# Side-chain replacements in a minibinder against a DUF4160 protein

The target is a DUF4160 domain-containing protein from Pseudomonadota.

Target sequence: MATLVRHGANRIVIYSEDHRPSHVHVVGPEHAAVFLLNCNGDPLSHGPVEIRENHGFKGKDLVPIVALIEANLEKLCAEWRRVHGDY

Starting binder sequence: PSEAKELMKEFEKEFEEIFEALDAMMERMEEEEKEAKGKGGGGKKRKKSEKMQRIMISMLNFILKMYKKMRKKIEAAMAAA

Computed backbone of the complex, before any changes:
């Protein structure tokens, strides 16, 4: 499992065993989260990135993580499609 | 310029308080979820817990979106000054 993006001690990864909709895992030493990627431009989403799961991250600590995922959205969506074939 | 900086500090303080309140509510729900699982609470308690978790995640997404929008507006005002 290759780290696609880092944010401090947190790693942003895509697992080959996962299923649609497209998402990334954020894995830290003590906490984890799952973010949906709006790779299709769905207008009903909360924007380009949406939290699906939060396991221990404080809300304020998610702010820079969301920003980083958004800044890398094209790269992350391309990697999801490369691994899974579609969104 | 210094007024925009002060506005940013007030904004960050207010949202920190909002996040702290949300974090406390999520922590309490996690404690209630553990109690429901541990006592054979059945499908009703599990369904209620799942509904509350979806509501909390929806609130978290909404608050993060508001934070981002307001921060951008303040940053734009600071850049225009």
């Amino acid at each position: 499992m290759a780290t696609l993006v880092r944010h401090g001690a947190n790693r942003i990864v895509i697992y080959s065993e996962d299923h649609r909709p497209s998402h990334v895992h954020v894995v830290g030493p003590e906490h984890a989260a799952v973010f949906l990627l709006n790779c299709n431009g769905d207008p009903l989403s909360h924007g380009p990135v949406e939290i699906r799961e939060n396991h221990g991250f404080k809300g304020k600590d998610l702010v820079p993580i969301v920003a980083l995922i958004e800044a890398n959205l094209e790269k992350l969506c391309a990697e999801w499609r490369r691994v899974h074939g579609d969104y | 310029p210094s007024e925009a900086k002060e506005l940013m500090k007030e904004f960050e303080k207010e949202f920190e308080e909002i996040f702290e309140a949300l974090d406390a509510m999520m922590e309490r729900m996690e404690e209630e979820e553990k109690e429901a699982k541990g006592k054979g609470g059945g499908g009703k308690k599990r369904k209620k817990s799942e509904k509350m978790q979806r509501i909390m995640i929806s609130m978290l997404n909404f608050i993060l979106k508001m934070y981002k929008k307001m921060r951008k507006k303040i940053e734009a005002a600071m850049a225009a000054a």

All structures and binding effects described here are computed predictions, not measurements.

## F19V, I57K, L60H and N61H

This variant is strongly disfavored by the calculation relative to the starting binder, which remains the template, or best design so far. In the template, Phe19 of the first helix rests on target Gly59, Lys60 and Val63. Ile57, Leu60 and Asn61 of the second helix meet target Ile51, with Asn61 hydrogen-bonding to its backbone. The variant cannot be placed reliably, plausibly because both helices lose hydrophobic packing.

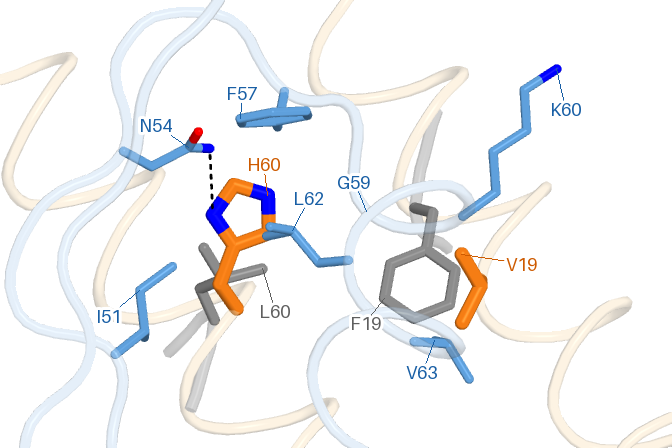
L60H and F19V near target Ile51, Leu62 and Val63, with old side chains gray, new ones orange and target residues blue. The close-ups each come from a single predicted structure, whose polar contacts are dashed; the description keeps to bonds found in a majority of the models.

## E16I, D23E, M26F and L60R

The predicted effect is strongly negative. Template Glu16 forms a salt bridge with target Lys60, Asp23 hydrogen-bonds to the backbone of target Gly59, and Met26 grazes target Asn54. The variant has no dependable pose. One suspect is Arg60, which brings a charge to a position facing nonpolar target Ile51 and Leu62.

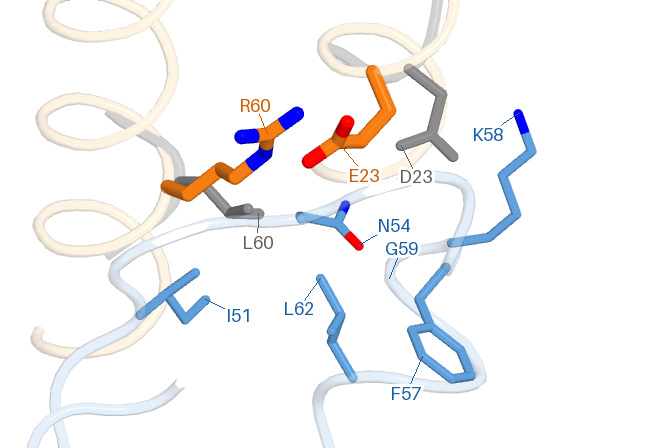
D23E and L60R with target Ile51, Lys58, Gly59 and Leu62.

## E16Y, M26V, L60I and K68V

The modelled interface deteriorates. Ile60 still meets target Ile51 and Leu62, while Val26 has no stable contact. Tyr16 trades the salt bridge to target Lys60 for packing on target Val63 and Pro64. Val68 touches target Glu70 but cannot pair with its charge, a role that binder Lys72 takes over. The new contacts apparently fail to offset the losses.

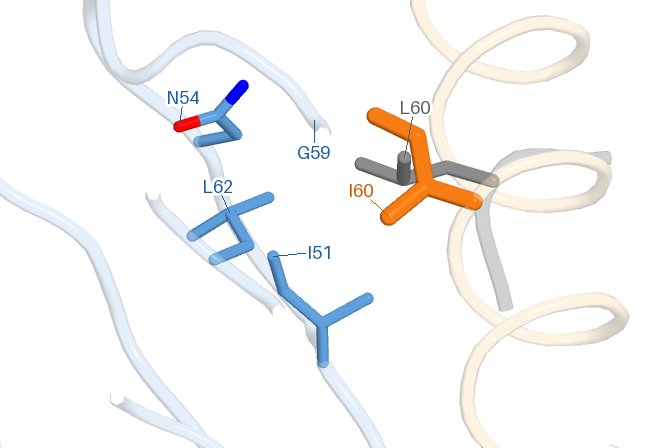
L60I among target Ile51, Asn54, Gly59 and Leu62.

## Y67H and K68G

The pair is predicted to be harmless but offers no gain, so the template stands. His67 lies against target Val63, as tyrosine does. Gly68 gives up the salt bridge to target Glu70, and binder Glu16 loses its own, while binder Leu64 gains target Val66. Neither ion pair seems indispensable.

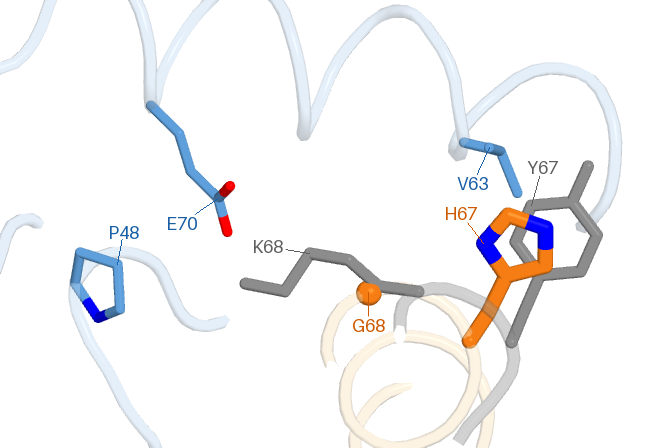
K68G and Y67H with target Pro48, Val63 and Glu70.

## F19Y, D23E, I57F and L60P

The calculation disfavors this variant and leaves its position on the target uncertain. Proline lacks the backbone NH needed within a helix, so Pro60 may distort the segment facing target Ile51 and Leu62. The larger side chains at binder positions 19, 23 and 57 could also contribute.

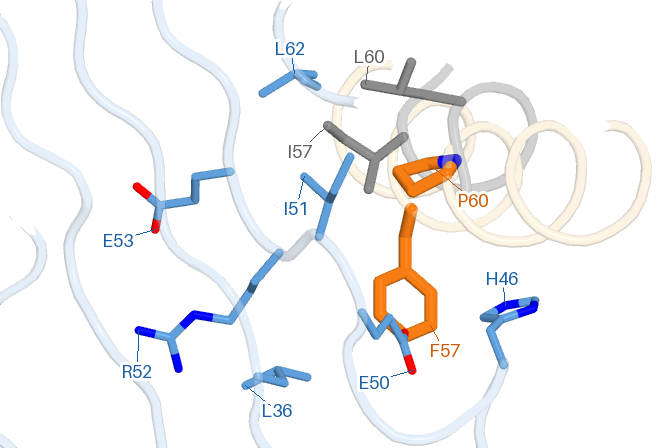
I57F and L60P, laid onto the template's pose, near target Ile51, Glu53 and Leu62.

## F19E, E30A, N61Y and K68A

These replacements are predicted to be very harmful, and no reliable pose emerges. Glu19 puts a charge where a ring covers target Gly59 and Val63, and Tyr61 removes the amide that bonds to target Ile51. These seem likelier causes than trimming binder Glu30, which only brushes target Asn54, or Lys68, whose removal is tolerated alongside Y67H.

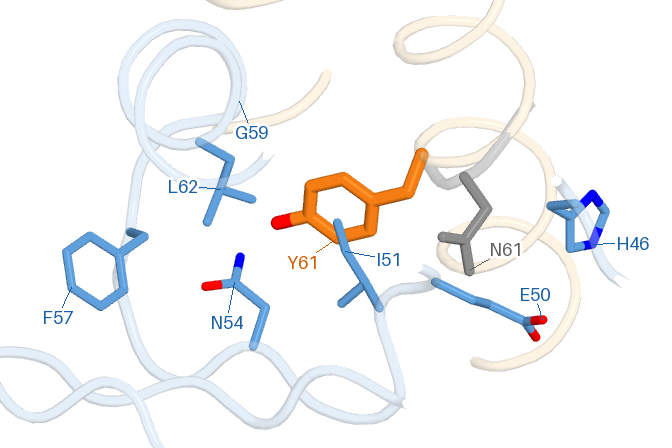
N61Y, laid onto the template's pose, near target His46, Glu50 and Ile51.

## E16A, F19L and L60K

The modelled interface deteriorates sharply. Ala16 cannot form a salt bridge, Leu19 offers less surface than phenylalanine, and Lys60 brings a charge to the binder position facing target Ile51 and Leu62. The pose is too uncertain to show new contacts, but poorer hydrophobic packing is a reasonable inference.

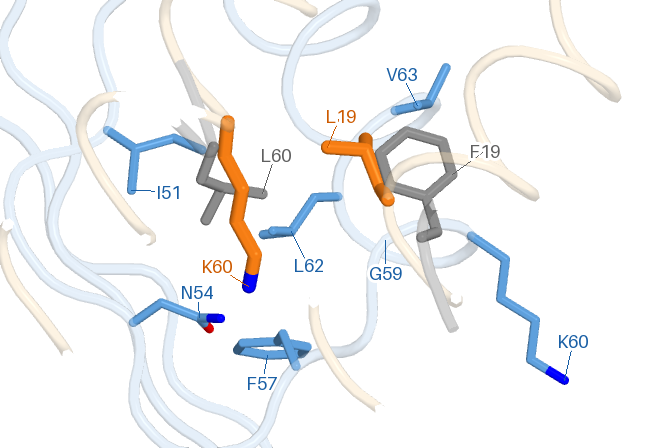
L60K and F19L with target Ile51, Gly59, Leu62 and Val63.

## F19Q and I57W

This pair is strongly disfavored by the calculation and yields no trustworthy pose. Polar Gln19 may cover target Gly59 and Val63 poorly, and Trp57 may be too bulky for the place isoleucine occupies against target Ile51 and Glu53. Either could account for the result.

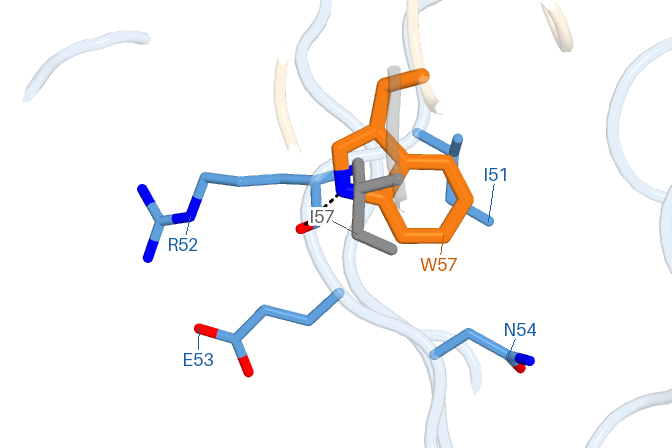
I57W beside target Ile51, Arg52, Glu53 and Asn54.

## F19M, I57R and L64M

The predicted effect is again strongly negative, with the binder's placement unresolved. Template Leu64 spans target Ile51 and Val63. Methionine keeps binder positions 19 and 64 nonpolar but makes them more flexible, while Arg57 adds charge near target Ile51. Shape may matter here as well as hydrophobicity.

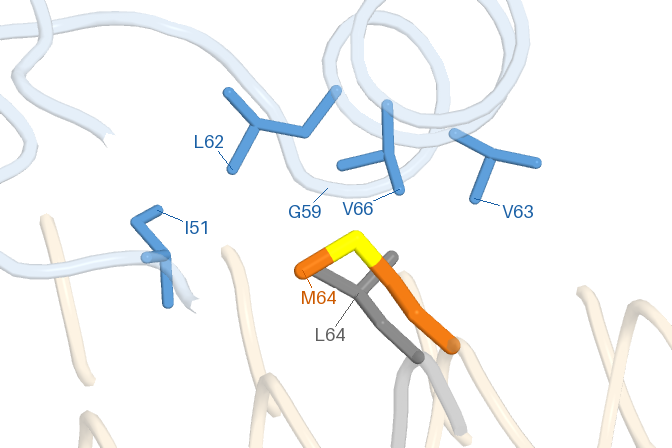
L64M among target Ile51, Leu62, Val63 and Val66.

## M26R and K65R

The modelled interface improves, and this variant becomes the template. Where Met26 only grazes target Asn54, Arg26 donates a hydrogen bond to the backbone of target Phe57. Arg65 keeps lysine's contact with target His46. Binder Ile57 gains target Arg52, and binder Leu64 leaves target Ile51. A long donor reaching an exposed loop carbonyl could explain the gain, although neither replacement is tested alone.

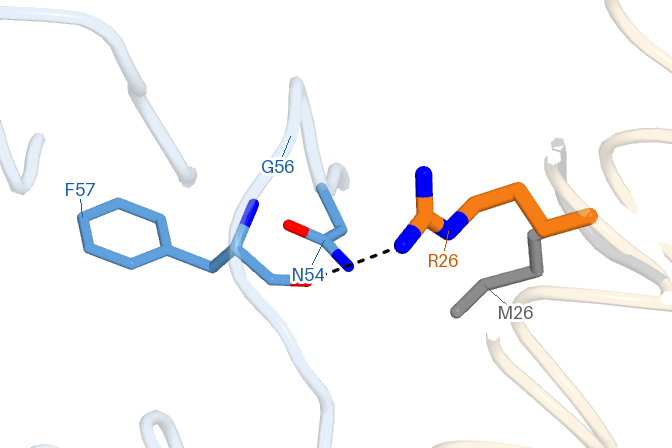
M26R beside target Asn54, Gly56 and Phe57.

## R26K, L64H and Y67W

The calculation strongly disfavors this variant. The binder shifts, and none of the new side chains holds a stable contact. The bond from position 26 to target Phe57 disappears, as does the packing of position 64 on target Leu62 and Val63 and of position 67 on Val63. Polar histidine and bulky tryptophan may fit this nonpolar surface badly.

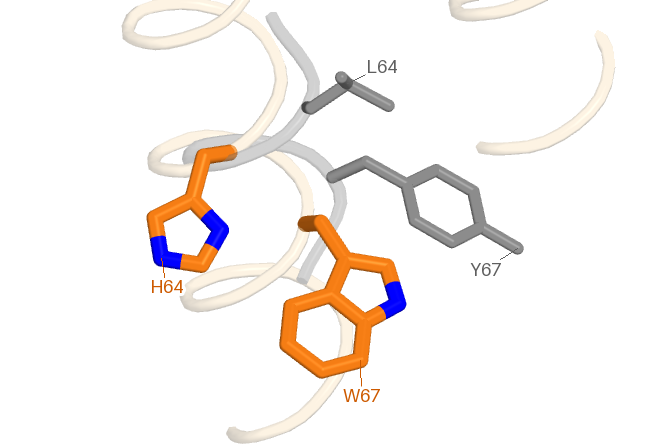
L64H and Y67W, with the old binder laid onto the new pose and no target residue close enough to draw.

## L60S and K68Q

The predicted effect is strongly negative. Template Leu60 contacts target Ile51, Asn54 and Leu62, whereas small, polar Ser60 scarcely reaches Ile51. Gln68 exchanges the salt bridge to target Glu70 for a hydrogen bond. Since even glycine is tolerated at 68 in an earlier variant, the lost leucine packing is the likelier cause.

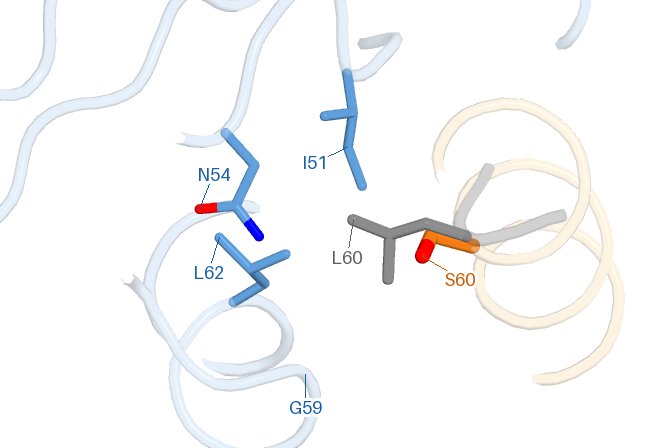
L60S with target Ile51, Asn54, Gly59 and Leu62.

## K34A, G42S and S49F

These replacements are predicted to be helpful and enter the template. Position 34 lies in the binder's first helix, 42 in the connecting loop and 49 in the second helix. None touches the target consistently before or after, so contacts do not explain the gain.

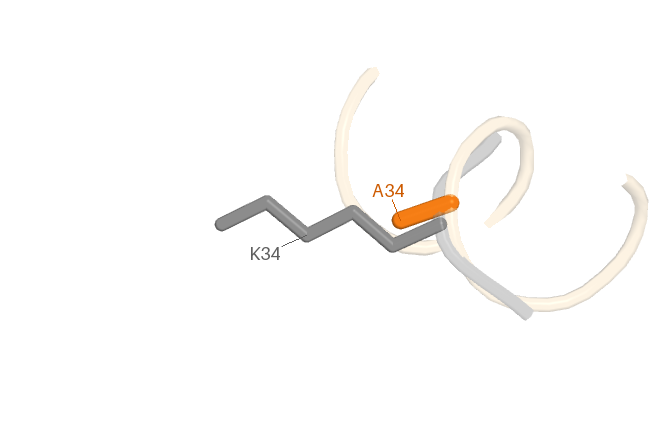
K34A, with no target residue close enough to draw.

## F19Y, D23G, L64F and R65M

This variant is strongly disfavored and cannot be positioned with confidence. In the current template, Arg65 hydrogen-bonds to the backbone of target His46 and pairs with target Glu50, neither of which methionine can reproduce. Gly23 removes the side chain that bonds to target Gly59, while Tyr19 and Phe64 may crowd target Val63.

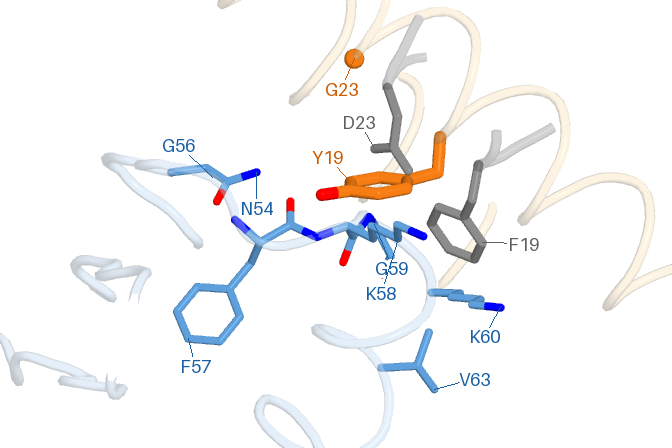
F19Y and D23G, laid onto the template's pose, near target Lys58, Gly59, Lys60 and Val63.

## R26A and Y67R

The modelled interface deteriorates. Arg26 only brushes target Asn54, Gly56 and Phe57 in this template, and Ala26 loses even that. Arg67 still touches target Val63, while binder Ile57 and Leu64 move toward target Ile51. The cost may come from the shorter reach at 26 or from the charge beside Val63.

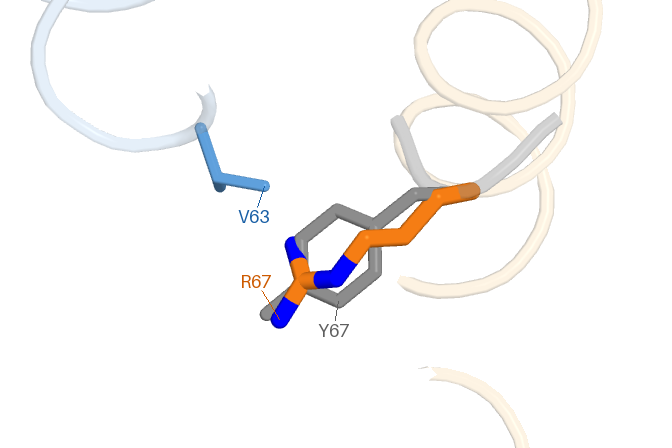
Y67R beside target Val63.

## I57M and L60I

The predicted effect is negative. Met57 keeps target Arg52 and Glu53 and adds Asn54, and binder Arg26 regains its bond to target Phe57. Ile60, however, makes only marginal contact with target Ile51 and Leu62. Both variants containing L60I are disfavored, suggesting that branching close to the backbone suits this site less well.

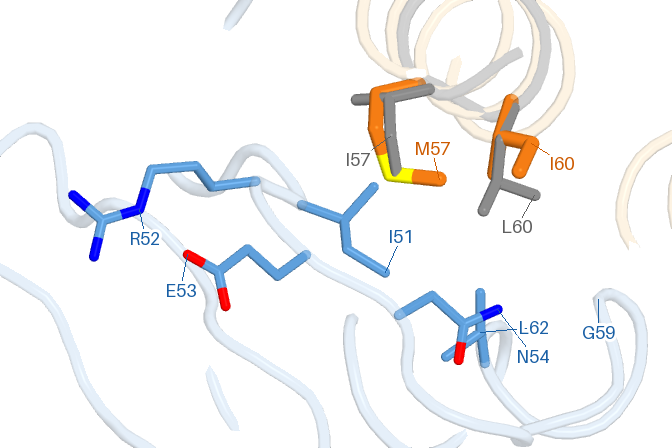
I57M and L60I with target Ile51, Arg52, Glu53, Asn54 and Leu62.

## D23E, R26N and L64F

The combination is predicted to be very harmful. The binder shifts: Glu23 bonds to target Asn54 instead of Gly59, and Asn26 makes no lasting contact. Phe64 spreads over target Ile51, Leu62, Val63 and Val66, but binder Phe19 loses target Lys60 and Val63. Extra bulk on one helix may be displacing the other.

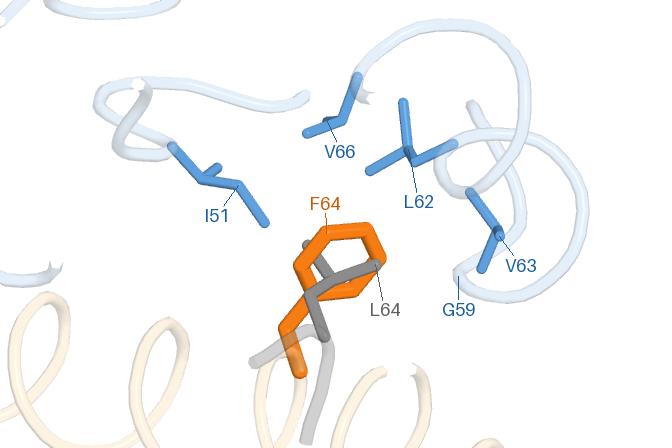
L64F among target Ile51, Leu62, Val63 and Val66.

## E16D, E31A, Q53K and Y67H

The calculation favors this variant, which becomes the template. Shorter Asp16 gives up the salt bridge and just skims target Lys60, His67 stays on target Val63, and positions 31 and 53 remain without stable target contacts. Binder Arg26 bonds to target Phe57, and binder Ile57 regains target Ile51. Better seating may explain the gain, but no single replacement can be credited.

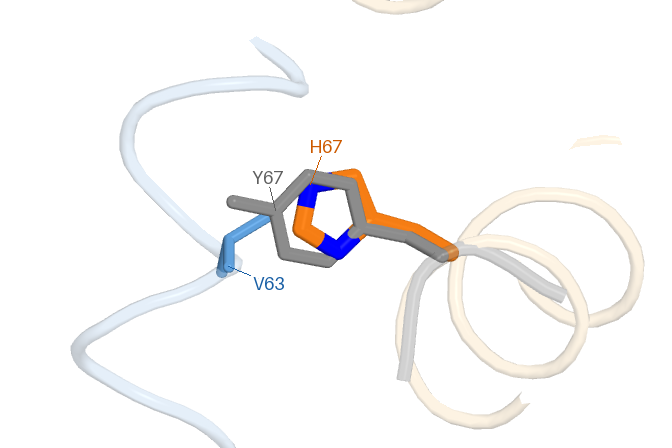
Y67H beside target Val63.

## F19L, R26F and K68E

The modelled interface deteriorates greatly. Leu19 keeps target Gly59 and Lys60 but loses Val63, and Phe26 cannot supply the hydrogen bond to target Phe57. Glu68 touches target Val66 but sits close to target Glu70, where the like charges probably repel. New salt bridges from binder Glu27 to target Lys58 and binder Lys72 to target Glu70 apparently do not compensate.

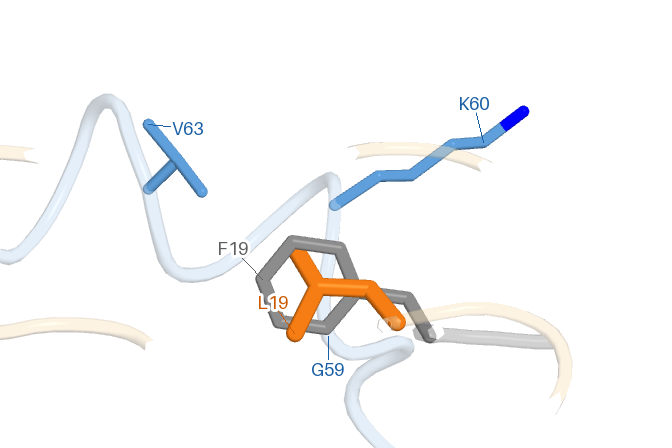
F19L against target Gly59, Lys60 and Val63.

## What the target wants from a binder

The best design carries E16D, M26R, E31A, K34A, G42S, S49F, Q53K, K65R and Y67H. The calculation strongly favors it over the starting binder and models its interface with confidence.

Final binder sequence: PSEAKELMKEFEKEFDEIFEALDAMRERMEAEEAEAKGKGGSGKKRKKFEKMKRIMISMLNFILRMHKKMRKKIEAAMAAA

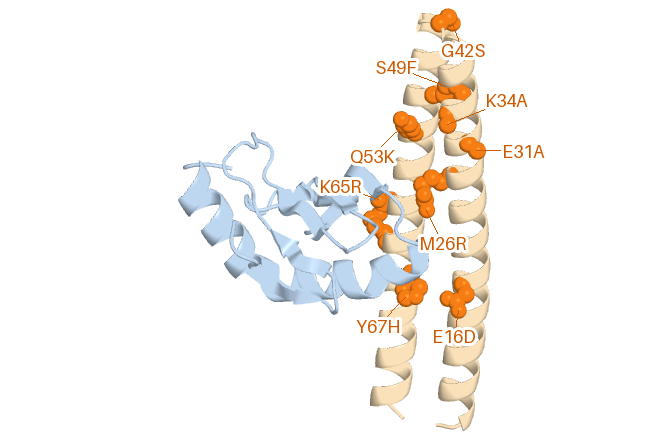
The final complex, with the target pale blue, the binder pale orange and side chains that differ from the start as orange spheres.

The predictions favor close-fitting nonpolar side chains over target Ile51, Gly59, Leu62 and Val63, supplied by binder Phe19, Ile57, Leu60 and Leu64. Every variant altering one of these is disfavored, although always with other replacements present.

Around this core, the favored designs reach the target's backbone with polar side chains: binder Asp23 to Gly59, Arg26 to Phe57 and Asn61 to Ile51. Binder Arg65 lies against target His46, and histidine or tyrosine at 67 covers target Val63. Binder Lys68 complements target Glu70, though this salt bridge appears dispensable, as does the one from binder position 16.

The predictions argue against charged or polar residues in the core, larger rings at binder positions 57 and 64, proline at 60, and a negative charge facing target Glu70.